# Reshaping a minibinder for a Vibrionaceae PRD protein

A phenylalanine sits among helices on our target, a PRD domain-containing protein from Vibrionaceae, with oily side chains and acidic residues nearby. An 82-residue minibinder lays its first helix across this surface. All structures and binding effects here are computed, and none has been tested at the bench.

Target: MISQVAHDGTVKAVDLLVSEWQLDTSTEQLQMAMTHLARATDRILSDQPITQGLDEDILAEIISDDDFPVIQATNRQILGGFGIEQAPDAENTFFLSNLFSLYCAK

Starting binder: MSERERERERERKRKRKLLMRIKLETIKEDYSGNPELYSVAEIALEALEKDEEEAFRELVRLYKNSISSRIYRILLDIFEEN

Folding the sequences together gives this model.
């Protein structure tokens, strides 16, 4: 079970991604990414974040991509819907990588 | 095929490999509480990074019943084949 805050924030994230990135809500990729978002934000809000993030070389490739500014801005907007101003570093690396993958697939 | 077309194809392959590495890292994180499945994901990631496609596919098939059908299907698609 996920919290009401995580549920509500995830609904907002889906609405944002559908409207701005025109993603198909029936795809497994979007459903898995949103499930991860809901569970990860619940961990953050219960003060139990993961400690090991995405591999540094993979993260560096994402950060250096021309699309990264859009990814970073969208990430901040989505996390704001959960009341999260600063995600723990390890959790944030997976938020960014999931959004990057969705953006590349749109 | 022109050099420009070969360059675009190399870029597409590099980006596709990056996306699959991301998927494997995410799966590895999801299995962090299960040492056996975590190790499967690590070995699969190493096979992908070394371009050992057949070894990767065989590993995934051996663990088919230990992972969800959704994750199994995603792993099989890593090299553009189902």
């Amino acid at each position: 079970m996920i919290s009401q805050v995580a549920h509500d924030g995830t609904v907002k994230a889906v609405d944002l991604l559908v409207s701005e990135w025109q993603l198909d809500t029936s795809t497994e990729q979007l459903q898995m990414a949103m499930t991860h978002l809901a569970r990860a934000t619940d961990r953050i809000l219960s003060d139990q974040p993961i400690t090991q993030g995405l591999d540094e070389d993979i993260l560096a490739e994402i950060i250096s991509d021309d699309d990264f500014p859009v990814i970073q801005a969208t990430n901040r907007q989505i996390l704001g819907g959960f009341g999260i101003e600063q995600a723990p570093d390890a959790e944030n690396t997976f938020f960014l990588s999931n959004l990057f993958s969705l953006y590349c697939a749109k | 095929m022109s050099e420009r077309e070969r360059e675009r194809e190399r870029e597409r392959k590099r980006k596709r490999k990056l996306l699959m590495r991301i998927k494997l890292e995410t799966i590895k994180e999801d299995y962090s509480g299960n040492p056996e499945l975590y190790s499967v994901a690590e070995i699969a990631l190493e096979a992908l990074e070394k371009d050992e496609e057949e070894a990767f596919r065989e590993l995934v098939r051996l663990y088919k019943n230990s992972i969800s059908s959704r994750i199994y299907r995603i792993l099989l698609d890593i090299f553009e084949e189902n």

Every mutation is in the binder, and each variant is compared with the baseline, the best design so far.

## Tyrosine in place of Thr26

Q: How does a ring fare here in helix 1?

A: It is predicted to be harmful. Threonine only grazes the target's Phe94, Ser97 and Asn98, and with tyrosine no reliable binding arrangement emerges. Space may be limited.

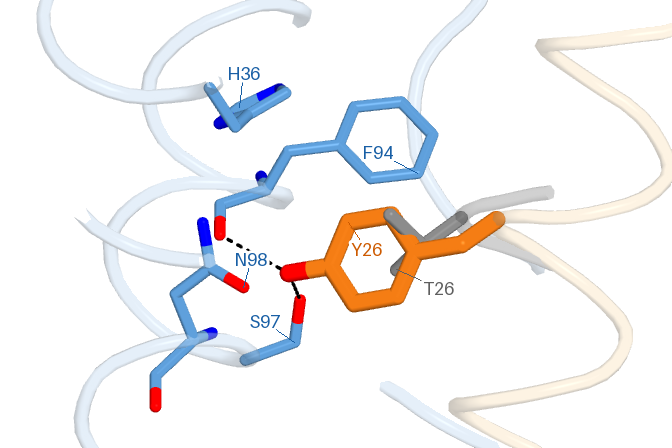
Tyrosine in place of Thr26 near the target's His36, Phe94 and Asn98, with the old side chain gray, the new orange and target residues blue. Here and below, any dashes link polar atoms that lie close in one sampled model; the discussion ignores those that don't recur across predictions.

## Methionine in place of Arg14, tyrosine in place of Lys15

Q: What follows from replacing these helix 1 charges?

A: The variant is a far poorer predicted binder, with an uncertain pose. Arg14 brushes the target's Glu61, while Lys15 forms a salt bridge with its Asp65. Neutral replacements may suit this acidic patch poorly.

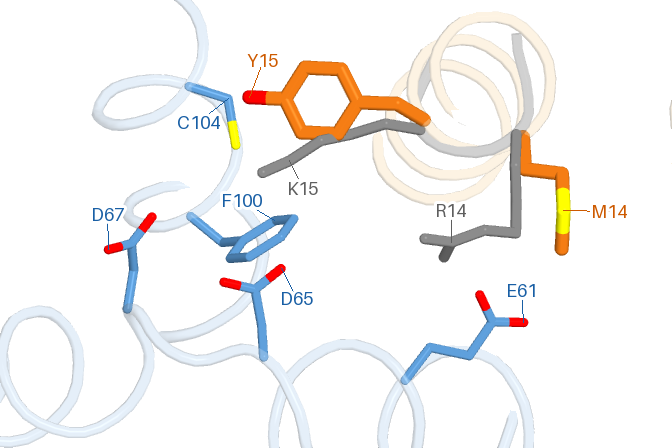
Methionine 14 and tyrosine 15, overlaid on the earlier pose, near the target's Glu61 and Asp65.

## Phenylalanine in place of Lys15

Q: And changing position 15 alone?

A: This is predicted to destabilize the complex greatly, leaving no dependable pose. Phenylalanine cannot form a salt bridge with the target's Asp65, suggesting that lysine's charge matters.

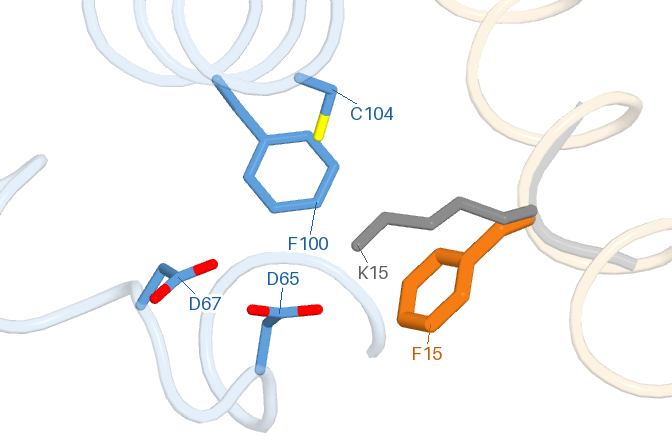
Phenylalanine in place of Lys15 near the target's Asp65 and Asp67.

## Aspartate in place of Arg14, tryptophan in place of Glu29

Q: What do these distant helix 1 mutations do together?

A: They are predicted to be very harmful, and the binder's placement becomes unclear. Glu29 pairs with the target's Arg43 and touches its Ile50 and Phe94. Tryptophan might crowd them, or aspartate might repel the target's Glu61.

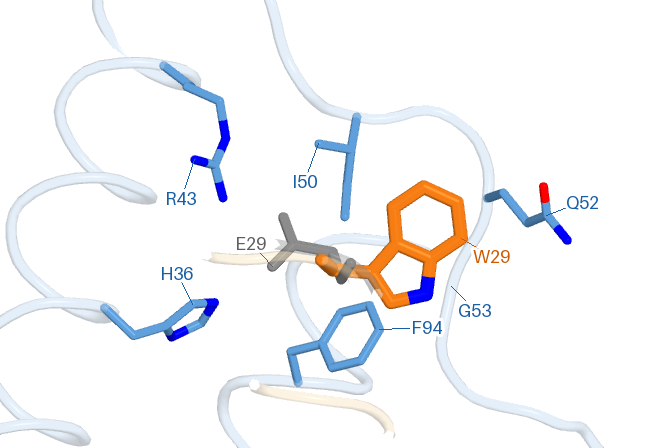
Tryptophan in place of Glu29 near the target's Arg43, Ile50 and Phe94.

## Tryptophan in place of Ile22

Q: What does extra bulk do midway along helix 1?

A: It makes a much poorer predicted binder. Isoleucine nestles against the target's Ile58, Ile62, Ser97 and Phe100. Tryptophan yields no convincing pose, perhaps because it overfills that hydrophobic space.

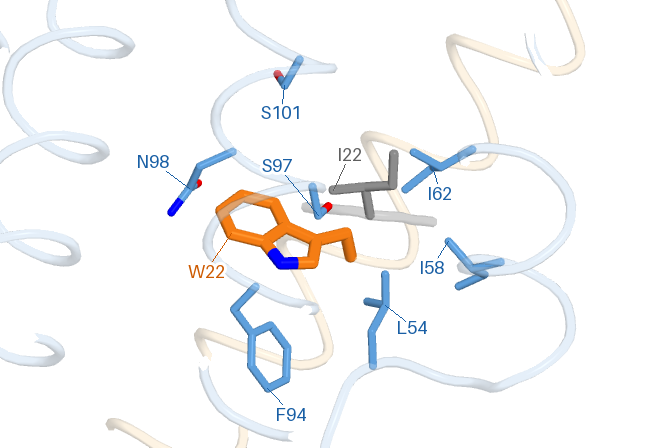
Tryptophan in place of Ile22 near the target's Ile58, Ile62 and Ser97.

## Tyrosine in place of Leu18, threonine in place of Arg70

Q: What happens when helices 1 and 4 both change?

A: The pair is predicted to destabilize the complex severely. Leu18 rests on the target's Ile58, Glu61 and Phe100, and Arg70 on its Glu28 and Met32. With the new pose unresolved, either mutation could be responsible.

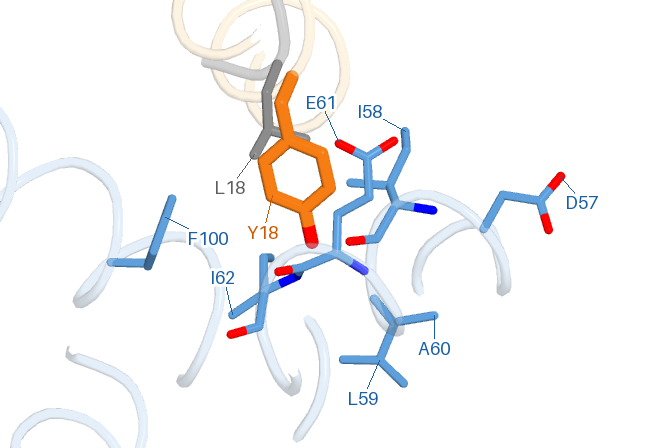
Tyrosine in place of Leu18, overlaid on the earlier pose, near the target's Ile58, Glu61 and Phe100.

## Isoleucine in place of Met1, valine in place of Leu19

Q: How do these swaps at the terminus and in helix 1 fare?

A: They are predicted to be helpful, and both enter the baseline. Position 1 makes no lasting contact. Valine keeps leucine's contacts with the target's Ser101 and Cys104 but loses Phe100. The binder's Lys15 gains a salt bridge to the target's Asp67 and Lys23 reaches the target's Gln29, while Arg70 stops packing against the target's Glu28. The shorter side chain may let the helix settle differently, though neither mutation is tested alone.

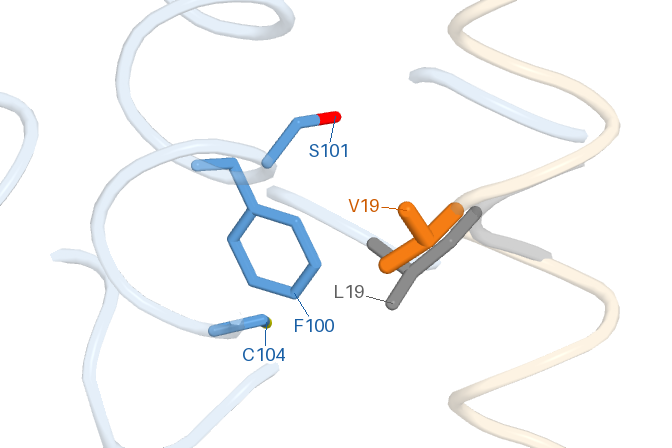
Valine in place of Leu19 near the target's Phe100, Ser101 and Cys104.

## Asparagine in place of Val19, histidine in place of Glu25

Q: What comes of this polar pair in helix 1?

A: A far poorer predicted binder results. Asparagine touches the target's Ser101 but loses Cys104, while histidine retains glutamate's contacts with its Leu54 and Ile58. The binder's Arg14, Ile22 and Asp30 lose their links to the target's Glu61, Ile58 and His36, respectively. Position 19 may need a nonpolar side chain.

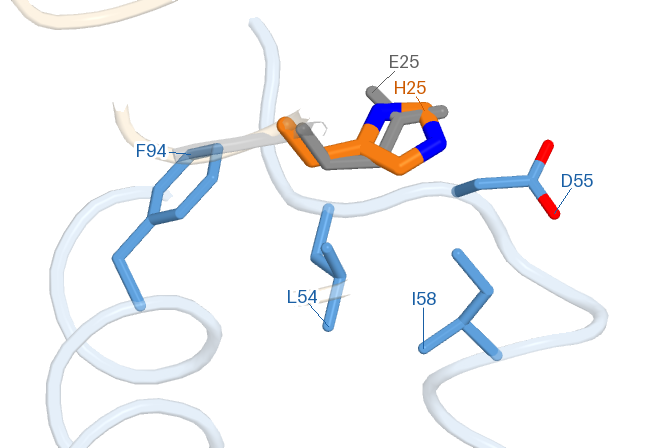
Histidine in place of Glu25 near the target's Leu54, Asp55 and Ile58.

## Lysine in place of Arg21

Q: Does the type of positive charge matter here in helix 1?

A: The swap is predicted to be harmless but no improvement, so the baseline stays. Lysine still touches the target's Ile58 but drops arginine's salt bridge to Glu61, which therefore seems dispensable. The same Arg14, Ile22 and Asp30 links vanish, so they hardly explain the previous variant's decline.

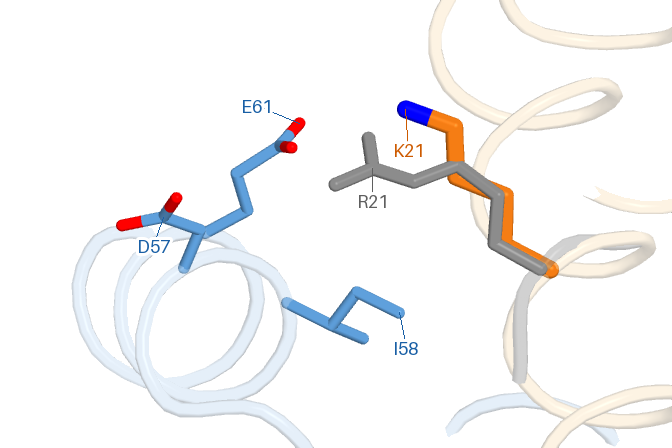
Lysine in place of Arg21 near the target's Ile58 and Glu61.

## Leucine in place of Val19, methionine in place of Glu25, aspartate in place of Glu29

Q: How does helix 1 take this trio?

A: It is predicted to be highly harmful, with no trustworthy pose. In the baseline, Val19 meets the target's Ser101 and Cys104, Glu25 its Leu54 and Ile58, and Glu29 its Ile50 and Phe94. Aspartate may fall short of that last pair, but the effects are inseparable.

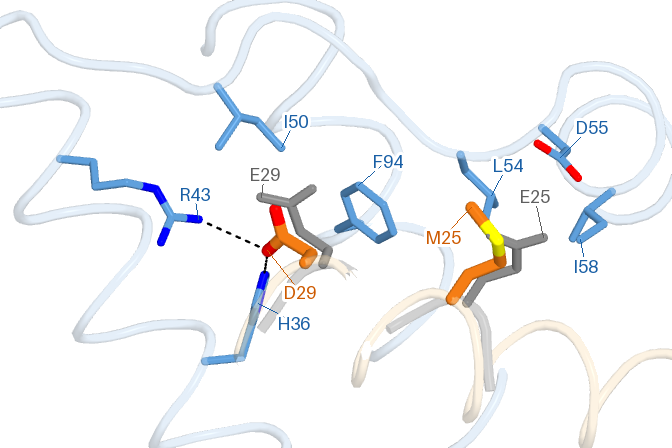
Methionine 25 and aspartate 29 near the target's Ile50, Leu54, Ile58 and Phe94.

## Glutamine in place of Glu29

Q: What does neutralizing this helix 1 position do?

A: It is predicted to stabilize the complex and joins the baseline. Both side chains lie against the target's Ile50 and Phe94, so contacts alone don't explain the gain. A neutral amide may better suit these oily neighbors and the target's Glu91, which lies near Glu29 in the starting design.

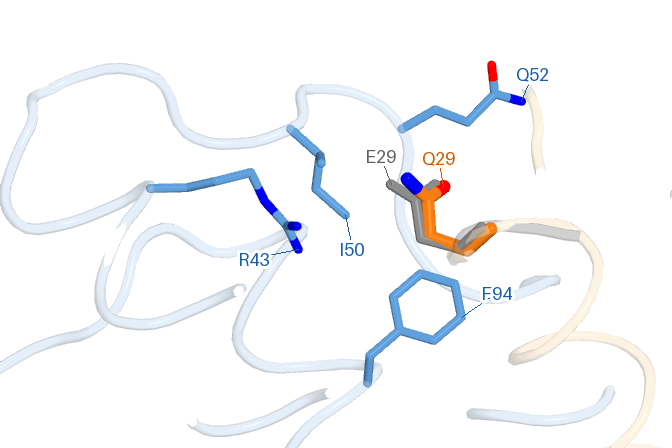
Glutamine in place of Glu29 near the target's Arg43, Ile50 and Phe94.

## Leucine in place of Glu11, asparagine in place of Leu18, leucine in place of Ile22

Q: What does this redistribution of helix 1's oily residues do?

A: The variant is a much poorer predicted binder and lacks a credible pose. It removes Glu11's charge beside the target's Asp65, but also alters both residues lying against the target's Phe100. Polar asparagine is a plausible, unproven culprit.

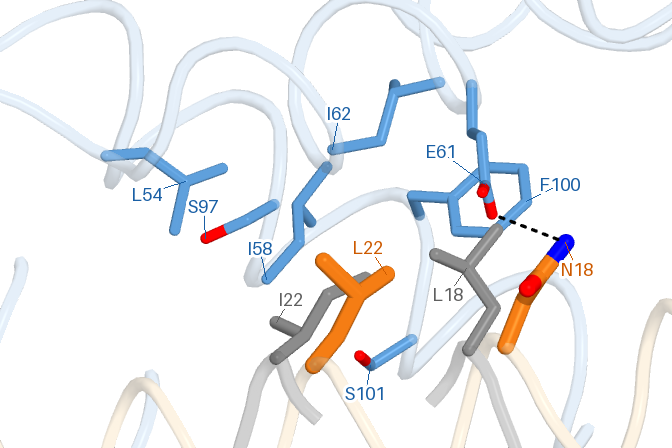
Asparagine 18 and leucine 22 near the target's Ile58, Ile62 and Phe100.

## Glutamine in place of Arg21, alanine in place of Ser32, valine in place of Ile78

Q: How do mutations in helix 1, a loop and helix 4 combine?

A: They give a better predicted binder, and all are kept. Glutamine gives up the salt bridge to the target's Glu61 and merely skims its Ile58. Positions 32 and 78 make no persistent contact. The binder's Thr26 now packs against the target's His36, and Asp77 against the target's Gln29, hinting at a shift that no single mutation can claim.

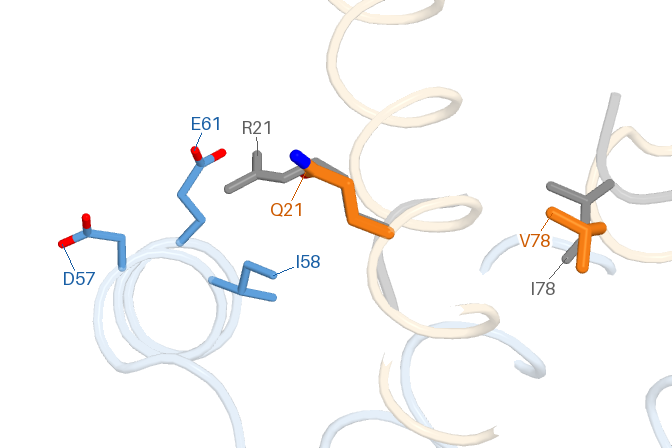
Glutamine 21 and valine 78, with the target's Asp57, Ile58 and Glu61.

## Valine in place of Leu59

Q: What about shortening this helix 3 side chain?

A: The mutation is predicted to be harmful. Neither residue steadily touches the target, yet the binder's Asp77 loses its packing against the target's Gln29. Leucine may help position the binder's helices.

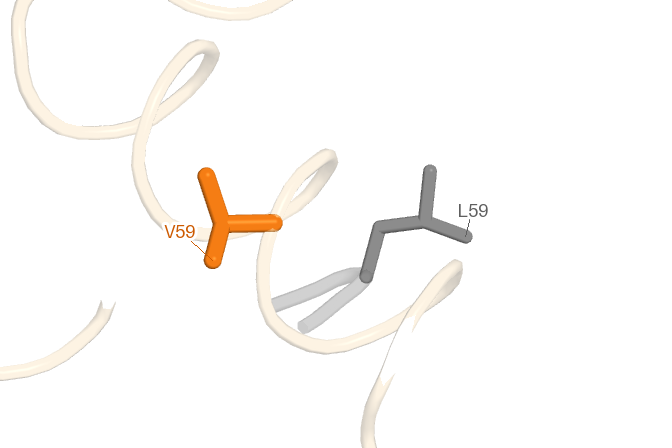
Valine in place of Leu59, with the old binder overlaid on the new pose and no target residue close enough to draw.

## Alanine in place of Arg14, tyrosine in place of Leu18, lysine in place of Asp77

Q: How does this set in helices 1 and 4 fare?

A: It is predicted to destabilize the complex sharply, and the pose becomes doubtful. Alanine cannot keep Arg14's salt bridge to the target's Glu61, and tyrosine may crowd its Phe100. Lysine replaces an aspartate that touches the target's Glu28 and hydrogen-bonds to the backbone of the target's Gln29. Any could contribute.

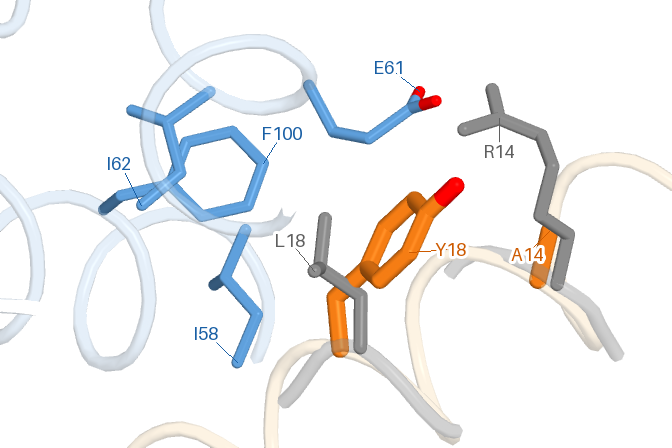
Alanine 14 and tyrosine 18 near the target's Ile58, Glu61 and Phe100.

## Leucine in place of Val19, glutamate in place of Gln29, arginine in place of Glu80

Q: What follows from two helix 1 reversions and a loop mutation?

A: The result is a far poorer predicted binder. Leucine regains the target's Phe100. Glutamate bonds with its His36 and Arg43 but sits near its like-charged Glu91, while position 80 makes no lasting contact. The binder's Thr26 and Asp30 lose their links to the target's His36, and Lys23 leaves the target's Gln29. The new contacts apparently fail to compensate.

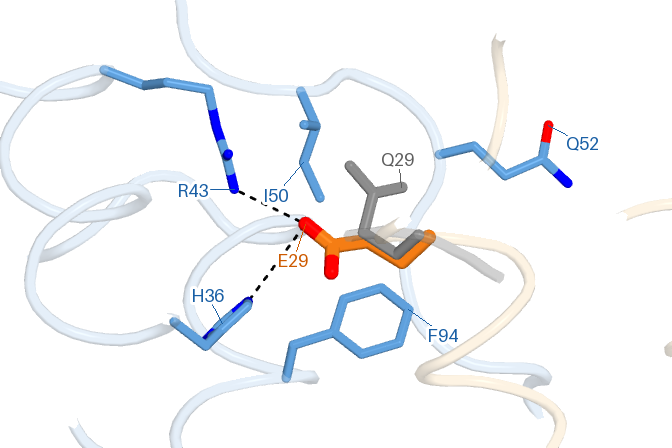
Glutamate in place of Gln29 near the target's His36, Arg43 and Phe94.

## What this target wants

The best design carries Ile1, Val19, Gln21, Gln29, Ala32 and Val78. It is a far better predicted binder than the start, with a confidently modeled interface.

Final binder: ISERERERERERKRKRKLVMQIKLETIKQDYAGNPELYSVAEIALEALEKDEEEAFRELVRLYKNSISSRIYRILLDVFEEN

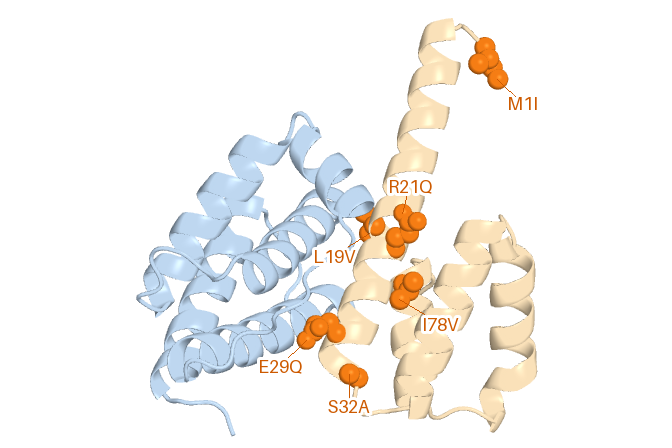
The final complex, with the target pale blue, the binder pale orange and side chains that differ from the start as orange spheres.

The predictions favor a compact hydrophobic stripe on the binder's helix 1: Leu18 and Ile22 against the target's Phe100 and neighboring isoleucines, and Val19 against its Ser101 and Cys104. At one end, positive Arg14 and Lys15 meet the target's Glu61 and Asp65. At the other, they favor small Thr26 by the target's His36 and Asn98, and neutral Gln29 on its Ile50 and Phe94. The binder's Asp30 hydrogen-bonds to the target's His36, while helix 4's Arg70, Ile74 and Asp77 cover the target's Glu28, Met32 and Gln29.

They disfavor aromatic rings at binder positions 15, 22 and 26, and shortening Leu59 to valine. Tyrosine at 18 and asparagine at 18 or 19 also look risky, though these appear only alongside other mutations.